# Shaping a minibinder against an AidB-like acyl-CoA dehydrogenase

A tryptophan, the last residue of the target chain, marks this site on the alkylation response protein AidB-like acyl-CoA dehydrogenase from Pseudonocardiaceae. It ends a loop beside a helical surface of threonines, small hydrophobic residues and scattered charges.

Target sequence: MIEMPVNDFAREFETAAVELLEAQMARAPIREELEKSGWSESLWTSLVDAGWLDVMLPDALGGLDLGFQQIAGVFTAAGRYLVPGPLFDNAVAVPLIAGRASRAEHLLGLIAGRTRISLADGAAGCQAMGTRPSIRDGKLFGAVDLVRLGGAVDHLMVVVEDPGPTLVMADVAAKGLTLHRRHSFAPSVECASVDFDGSEFEPLFQDGPGGRARAAAAVTELRDAARLSFACEAAGTARHLLDSAVRYAKEREQFGRPIGSFQSIQHLLAALTTRQTTLEAACEQGLASWDSEPSRRHVDAATAKAIAADVGRVVGEGALQVHGGIAFTREFPLHRWHVHGLGLQGLYGDQRVIATELGNLLVGKDLALW

The binder has 63 residues in three helices. Its starting sequence: DRMERIVRSLAEIFAEGDDEESVALAMPIVLLLYRNTDDEERRERLEEARRVLVEAYERLRRR

Folding the sequences together gives this model.
């Protein structure tokens, strides 16, 4: 019997990331920054200093030139600790495109300067194609509804659909670009929107037959990586909720015994564990096959994300049910993990959207072909 | 043990209902199970499960 692949690098990176975040989240300045605004520049600096943005960066650019499967444990850890802001954007999207772009000089300069870049992709919010960014007369038009921010953002990496798909860089200060920050009771998953009304941009890919094909392939890989990254993050968030529920059930007493001794609680926790195990297995499968079986990236990432959307909701609801009202208090704010998971649920498609996509892809093919 | 938990997850989804959303979620789980076993008998049962799910999915979408 072939067992599911285990990625030892991802596990090692997750362990290191958990240790870093545990130490940093305990620091008063970081806790205070997060409580004040939902963002911590001190935390971000710690992640950069730990080399998180260098893992996937090509060797020629001073990076470690490691693969996506090596960084993925960082996202699982980020979900456990509710890390806010554009981690995927800077740790995965930017390095990936830097290695693919044919017109990368401007982007490479931003990377060397440690510029924080947010990905602006209309697919993240499943926007109608006609609303997404387009180029007309050498200018950028359209909108993106879900842009992950973190403190100040000076540049956007924009997915353009028409003509496209392709990628361009946009300076937030550019004429015709309006960034709309939104207030949210869920700061850890807060997104902004952006409108482009004749904005200047810097292309990342050349025009012509080969340039368009390369751009389209890069966008496909980027979106698949986003789905798998957010599925891993959701798995970390749900694991935190589940572990908290199990611990609470062992400690909380009602009717003279721990609530975990009641059959109804035991059955609930067993069902949540089953769902969580399935999500973790789907993430591990996508990571294990990412480089060795690139033709399966789309299906594997979609599978993990569809399961993540379902499991995140079900585990979160169940874990809050086990805790009851205490989960909504200042001293035990477990509901923040549930809300974080709900925010991840909609990114690049929720369960319904992705499951329908997978159903259509799988209908005409034997399982052996996948 | 992990395989058994994944199978149990599939059974729970079907126990909750046989609607379009449940069927659609079951398909990627069947694929996950298939890619994680070399047992030919189990693979044949998973292919049968796929055929049943595909038929149900197409029926429900037509409504």
């Amino acid at each position: 019997m072939i067992e599911m692949p285990v990625n030892d690098f991802a596990r090692e990176f997750e362990t290191a990331a958990v240790e870093l975040l545990e130490a940093q989240m305990a620091r008063a300045p970081i806790r205070e920054e997060l409580e004040k605004s939902g963002w911590s520049e001190s935390l971000w600096t710690s992640l950069v200093d730990a080399g998180w943005l260098d893992v996937m960066l090509p060797d020629a650019l001073g990076g470690l030139d490691l693969g996506f499967q090596q960084i993925a444990g960082v996202f699982t850890a980020a979900g456990r600790y509710l890390v806010p802001g554009p981690l995927f954007d800077n740790a995965v999207a930017v390095p990936l495109i830097a290695g693919r772009a044919s017109r990368a000089e401007h982007l490479l300069g931003l990377i060397a300067g440690r510029t924080r870049i947010s990905l602006a992709d209309g697919a993240a919010g499943c926007q109608a194609m006609g609303t997404r960014p387009s180029i007309r007369d050498g200018k950028l038009f359209g909108a993106v509804d879900l842009v992950r921010l973190g403190g100040a953002v000076d540049h956007l990496m924009v997915v353009v659909e028409d003509p496209g798909p392709t990628l361009v860089m946009a300076d937030v200060a550019a004429k015709g670009l309006t960034l709309h920050r939104r207030h949210s009771f869920a700061p850890s998953v807060e997104c902004a929107s952006v409108d482009f009304d004749g904005s200047e941009f810097e292309p990342l890919f050349q025009d012509g037959p080969g340039g368009r094909a390369r751009a389209a392939a890069a966008v496909t890989e980027l979106r698949d990586a986003a789905r798998l990254s957010f599925a891993c993050e959701a798995a970390g968030t749900a694991r935190h909720l589940l572990d908290s529920a199990v611990r609470y059930a062992k400690e909380r007493e009602q009717f003279g015994r721990p609530i975990g001794s009641f059959q109804s609680i035991q059955h609930l926790l067993a069902a949540l564990t089953t769902r969580q195990t399935t999500l973790e297995a789907a993430c591990e499968q996508g990571l294990a096959s990412w480089d060795s079986e690139p033709s399966r990236r789309h299906v594997d990432a979609a599978t993990a994300k569809a399961i993540a959307a379902d499991v995140g909701r079900v585990v979160g609801e169940g874990a809050l049910q086990v805790h009851g009202g205490i989960a909504f208090t200042r001293e035990f704010p477990l509901h923040r993990w549930h809300v974080h998971g709900l925010g991840l649920q909609g990114l690049y498609g929720d369960q319904r959207v992705i499951a329908t996509e997978l159903g259509n892809l799988l209908v005409g093919k034997d399982l052996a072909l996948w | 043990d992990r395989m058994e938990r994944i199978v149990r997850s599939l059974a729970e989804i079907f126990a909750e209902g046989d609607d379009e959303e449940s069927v659609a979620l079951a398909m990627p789980i069947v694929l996950l199970l298939y890619r994680n076993t070399d047992d030919e008998e189990r693979r044949e049962r998973l292919e049968e499960a796929r055929r049943v799910l595909v038929e149900a999915y197409e029926r429900l979408r037509r409504r």

Every structure here is predicted, and every binding outcome is computed from those structures rather than measured. Each variant edits the working design, meaning the best binder so far, and is compared with it.

## Helix 3 and the target's tail

Scoring R50K suggests essentially unchanged binding. Binder Arg50 forms a salt bridge with target Asp366, hydrogen-bonds to the backbone of Lys365 and rests against Leu367. Lysine keeps the charge but exchanges these contacts for one with target Trp370, so the arginine's network appears replaceable. The working design keeps Arg50.

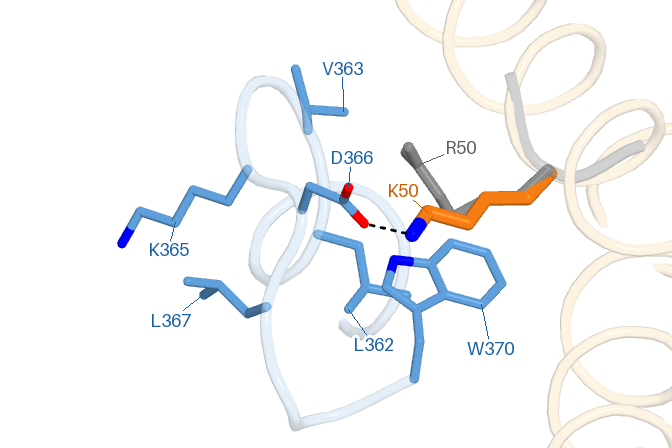
R50K, with the old side chain in gray, the new one in orange and target residues, including Asp366, Leu367 and Trp370, in blue. Throughout, dashed lines are the polar contacts of just the one model drawn; a bond that most other predictions lack is treated as absent in the text.

## Helix 1 and the threonine patch

In the I6R variant, predicted recognition of the target is far better. Binder Ile6 touches target Thr278, whereas arginine lies along Thr273, Thr274 and Thr277. A long side chain with a polar tip plausibly suits threonines, which offer both methyl and hydroxyl groups.

Neighboring contacts shift too. Binder Met3, Val7 and Leu10 gain target Thr277, Thr278 and Arg275, respectively, while binder Arg2 loses target Ala281 and Glu284, and binder Arg5 loses Thr277. The benefit may therefore involve how the whole helix sits. I6R is carried forward.

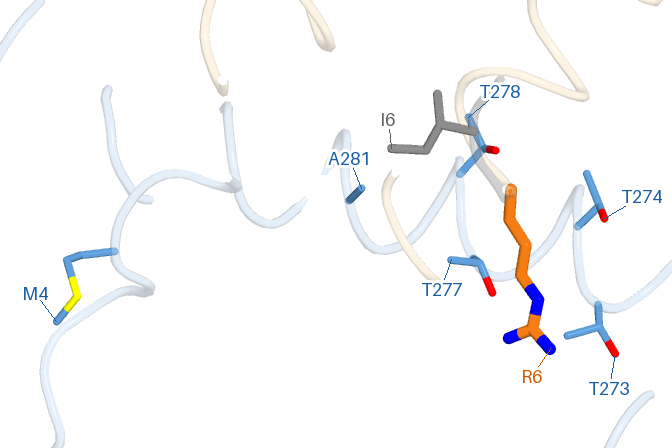
I6R with target Thr273, Thr274, Thr277 and Thr278.

Consider L10F. Relative to the working design, predicted affinity is sharply lowered. Binder Leu10 nestles against target Arg275 and Thr278, and with phenylalanine the binder cannot be placed reliably. A rigid ring may fit this spot less well than a branched aliphatic chain. Leu10 stays.

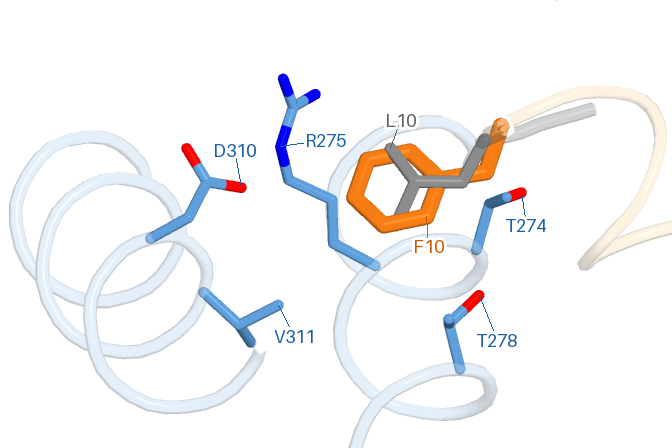
L10F with target Thr274, Arg275, Thr278 and Asp310.

Status of M3R: computed affinity is greatly diminished. Binder Met3 leans on target Thr277, but the arginine variant has no dependable bound arrangement, so there are no new contacts to explain the loss. The edit is dropped.

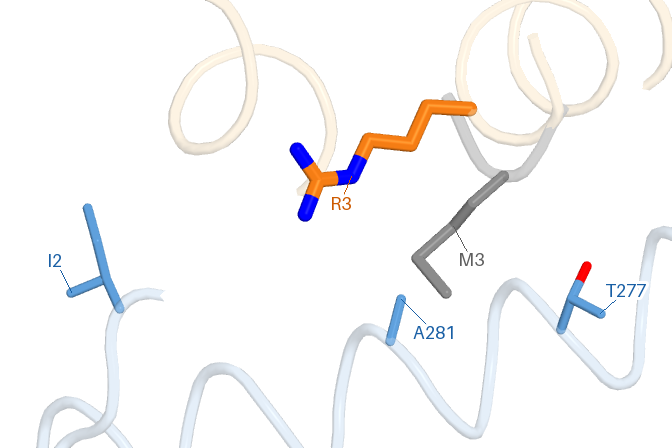
M3R with target Ile2, Thr277 and Ala281.

## Along helix 2

As far as binding goes, E21N is predicted to be strongly detrimental. Binder Glu21 lies against target Arg352, and the shorter, neutral asparagine leaves the complex uncertain. Glutamate's reach or its negative charge may matter beside that arginine. Glu21 is kept.

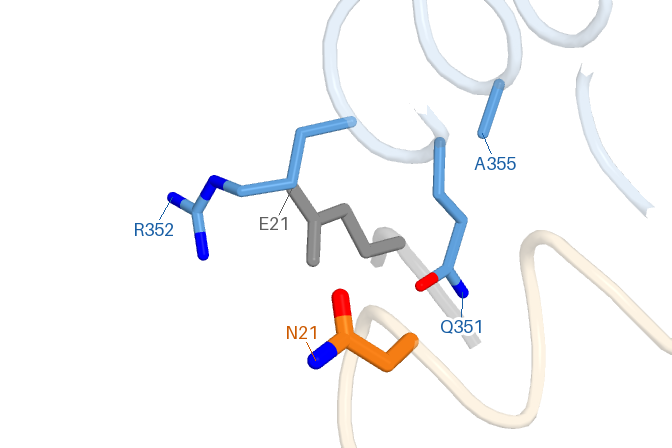
E21N with target Gln351, Arg352 and Ala355.

L31F: a much worse binder in the prediction. Binder Leu31 meets the target's terminal Trp370. Aromatic rings can stack favorably, yet phenylalanine yields no trustworthy placement, perhaps because the space does not suit its shape. Leu31 remains.

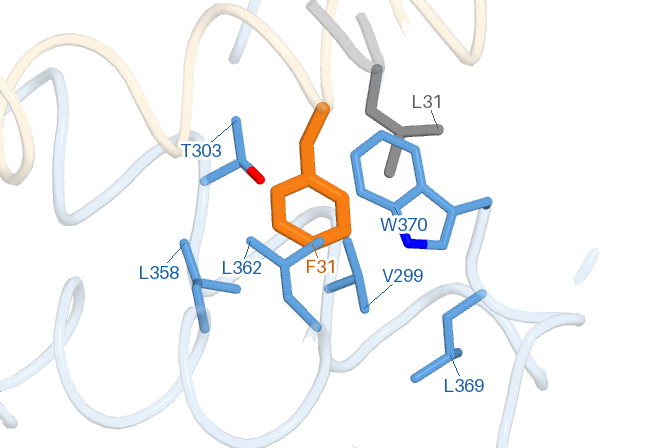
L31F with target Val299, Leu362 and Trp370.

## The flanking helices

Scoring I13E+V54A suggests better binding. On helix 1, binder Ile13 only grazes target Arg275, while glutamate forms a salt bridge with it. On helix 3, binder Ala54 keeps the contact that valine makes with target Val363. Among other shifts, binder Arg35 gains a hydrogen bond to the backbone of target Trp370 and loses a salt bridge with Glu293.

The new charge pair is an attractive explanation, but neither edit is tested alone, so neither can take the credit. Both enter the working design.

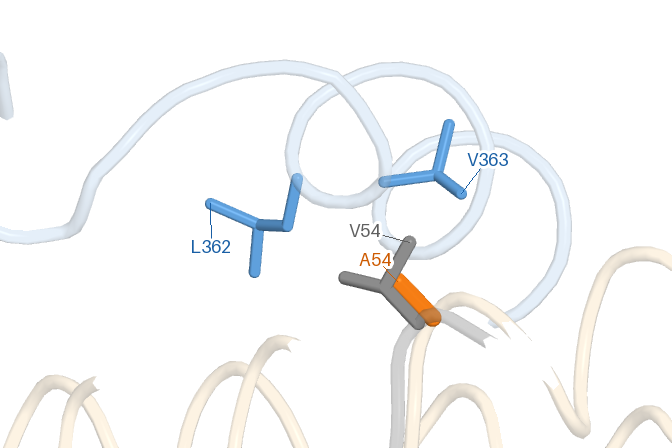
V54A with target Leu362 and Val363.

In the E47R variant, modelled recognition is about the same. Binder Glu47, on helix 3, sits near the like charge of target Asp366, but also touches Leu367 and hydrogen-bonds to its backbone. Arginine contacts target Trp370 instead, and binder Val30 and Tyr34 also gain contacts there, while binder Leu31 and Tyr34 part from target Leu367. Relieved repulsion and new contacts may simply offset what is lost. Glu47 stays.

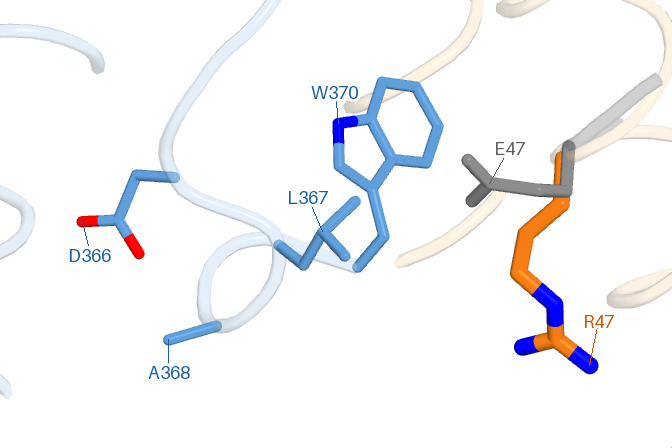
E47R with target Asp366, Leu367 and Trp370.

## The central helical surface

Consider P28W. The binder's expected affinity falls steeply. Binder Pro28, midway along helix 2, tucks among target Thr303, Leu358 and Leu362. Tryptophan gives no credible complex, probably because it is too large for this recess. Proline is often unwelcome in a helix, but here its compactness seems useful, and it is retained.

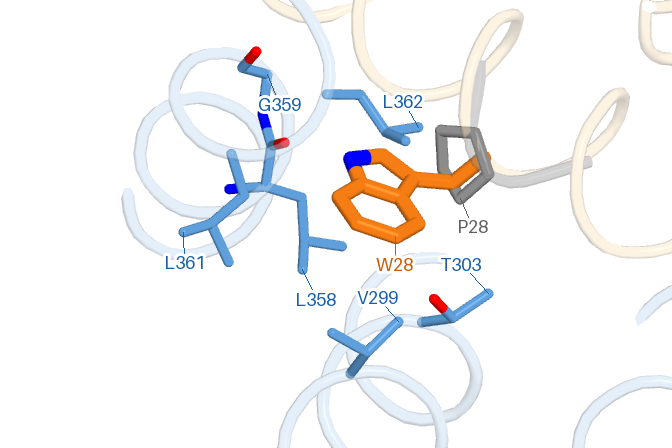
P28W with target Thr303, Leu358 and Leu362.

Status of V7K+E21L: predicted affinity is far below that of the working design. Binder Val7 sits against target Thr278, while binder Glu21 now hydrogen-bonds to target Gln351 as well as touching Arg352. The variant's position on the target is unresolved. One edit puts charge into a nonpolar contact and the other removes it from a polar one, so either could be responsible, although the result agrees with E21N. Neither is kept.

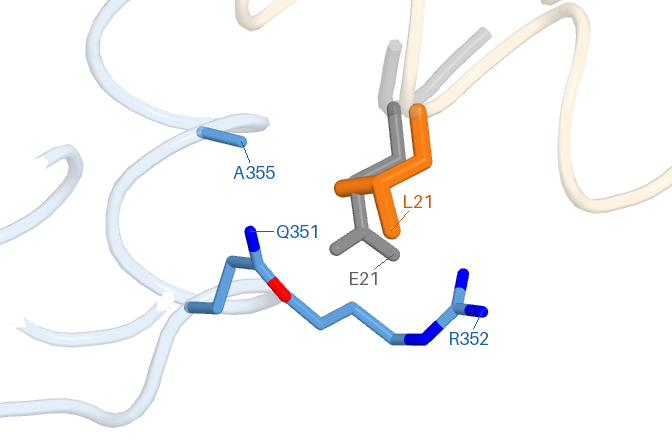
E21L with target Gln351, Arg352 and Ala355.

## The start of helix 3

As far as predicted binding goes, R42I is beneficial. Binder Arg42 has no consistent partner on the target, whereas isoleucine meets Met1 and Ile2 at the target's N-terminus. Binder Met3 and Glu4 also gain contacts with target Met4 and Ile2, respectively, and binder Arg6 adds a hydrogen bond to target Thr274. A hydrophobic side chain may help this largely nonpolar end of the target settle against the binder. R42I is carried forward.

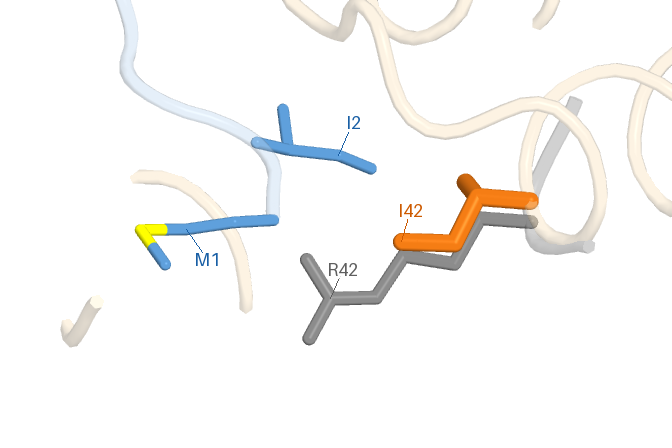
R42I with target Met1 and Ile2.

## The threonine patch and the tail

L10F+E47R: a far worse binder by computation. Binder Phe10 preserves leucine's contacts with target Arg275 and Thr278, while binder Arg47 gives up target Asp366 and Leu367 and merely brushes Trp370. The hydrogen bond from binder Arg6 to target Thr274 disappears, as does the contact between binder Ile29 and target Thr278. A side chain can thus keep its partners while contacts around it are lost. Both edits are set aside.

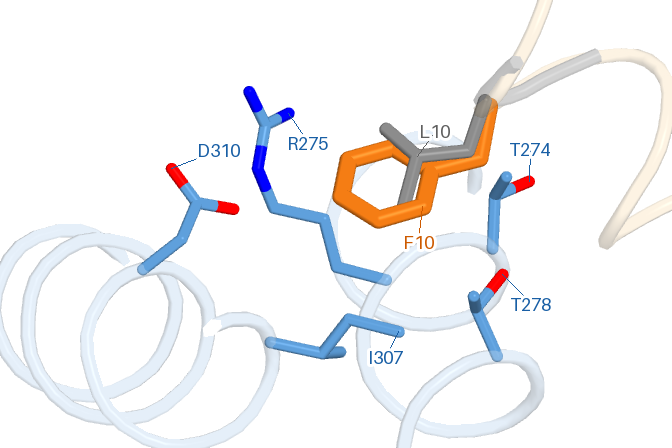
L10F with target Arg275, Thr278 and Ile307.

Scoring L10F alone on the same working design suggests much poorer binding. This time phenylalanine loses leucine's hold on target Arg275 and Thr278 without finding a lasting substitute, and binder Met3 and Glu4 lose contacts too. L10F could therefore account for the paired result without any help from E47R. Leu10 stays.

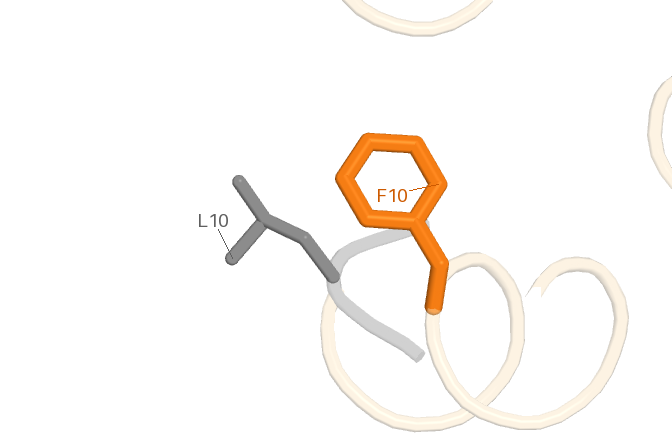
L10F, with the old binder laid onto the new pose and no target residue near enough to draw.

In the M3R variant, predicted recognition is now roughly intact. Binder Met3 touches target Met4 and Thr277. Arginine keeps Thr277, adds Ala281 and forms a salt bridge with Glu284, but binder Glu4, Leu32 and Leu33 lose contacts with the target's N-terminus, which may cancel the gain.

The same edit is strongly disfavored before I13E, V54A and R42I are in place, so its effect depends on the surrounding design. Met3 is retained.

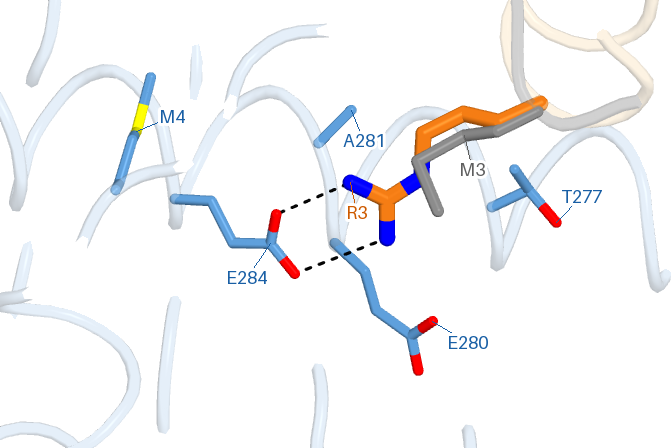
M3R with target Met4, Thr277, Ala281 and Glu284.

## The margins of the interface

Consider D18G. Modelled affinity is lowered. Binder position 18 lies in the loop between helices 1 and 2, and neither residue keeps a contact with the target. Farther away, contacts reshuffle, and binder Asn36 loses its backbone hydrogen bond with target Glu3. Local contacts do not explain the result, though glycine may loosen a loop that positions the helices. Asp18 stays.

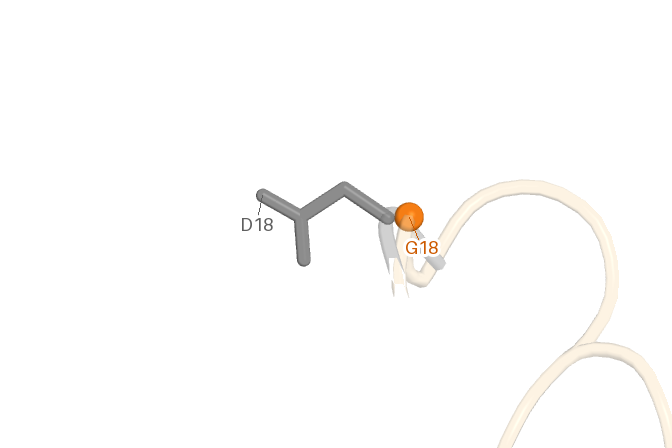
D18G, with no target residue near enough to draw.

Status of E44R: predicted affinity is about level with the working design. Neither glutamate nor arginine at this position on binder helix 3 engages the target steadily, which probably explains why reversing the charge matters little. The edit is not adopted.

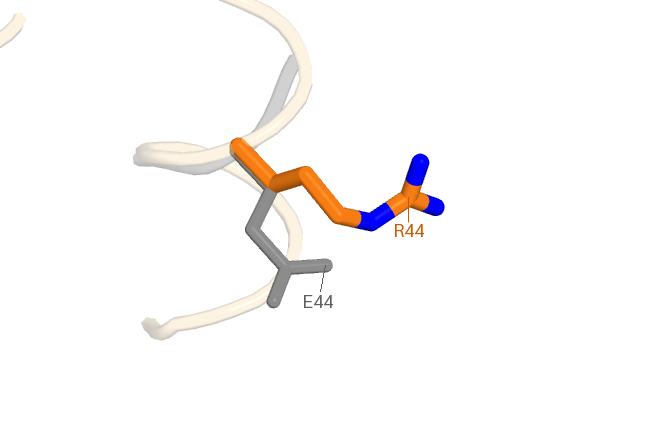
E44R, with no target residue within drawing range.

## What the target wants

The best design carries I6R+I13E+R42I+V54A. It is predicted to bind far better than the start, with a confidently modelled interface.

Final sequence: DRMERRVRSLAEEFAEGDDEESVALAMPIVLLLYRNTDDEEIRERLEEARRVLAEAYERLRRR

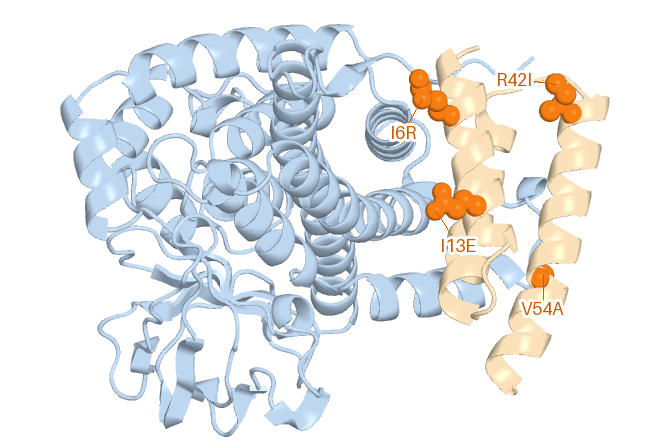
The final complex, with the target in pale blue, the binder in pale orange and side chains that differ from the start as orange spheres.

On binder helix 1, the predictions favor a long, polar Arg6 across the target's threonines and an aliphatic Leu10 against target Arg275 and Thr278. Binder Glu13 offers Arg275 an opposite charge, although its benefit is seen only together with Ala54.

On binder helix 2, they favor acidic Glu21 beside target Gln351 and Arg352, compact Pro28 among target Thr303, Leu358 and Leu362, and aliphatic Leu31 beside target Trp370. On helix 3, they favor hydrophobic Ile42 against target Met1 and Ile2, while binder positions 44, 47 and 50 each tolerate the charged replacement tried.

The predictions argue against aromatic bulk at binder positions 10, 28 and 31, removal of the acid at 21 and glycine at 18. Arginine at binder position 3 is at best neutral, so it should be judged afresh in each design.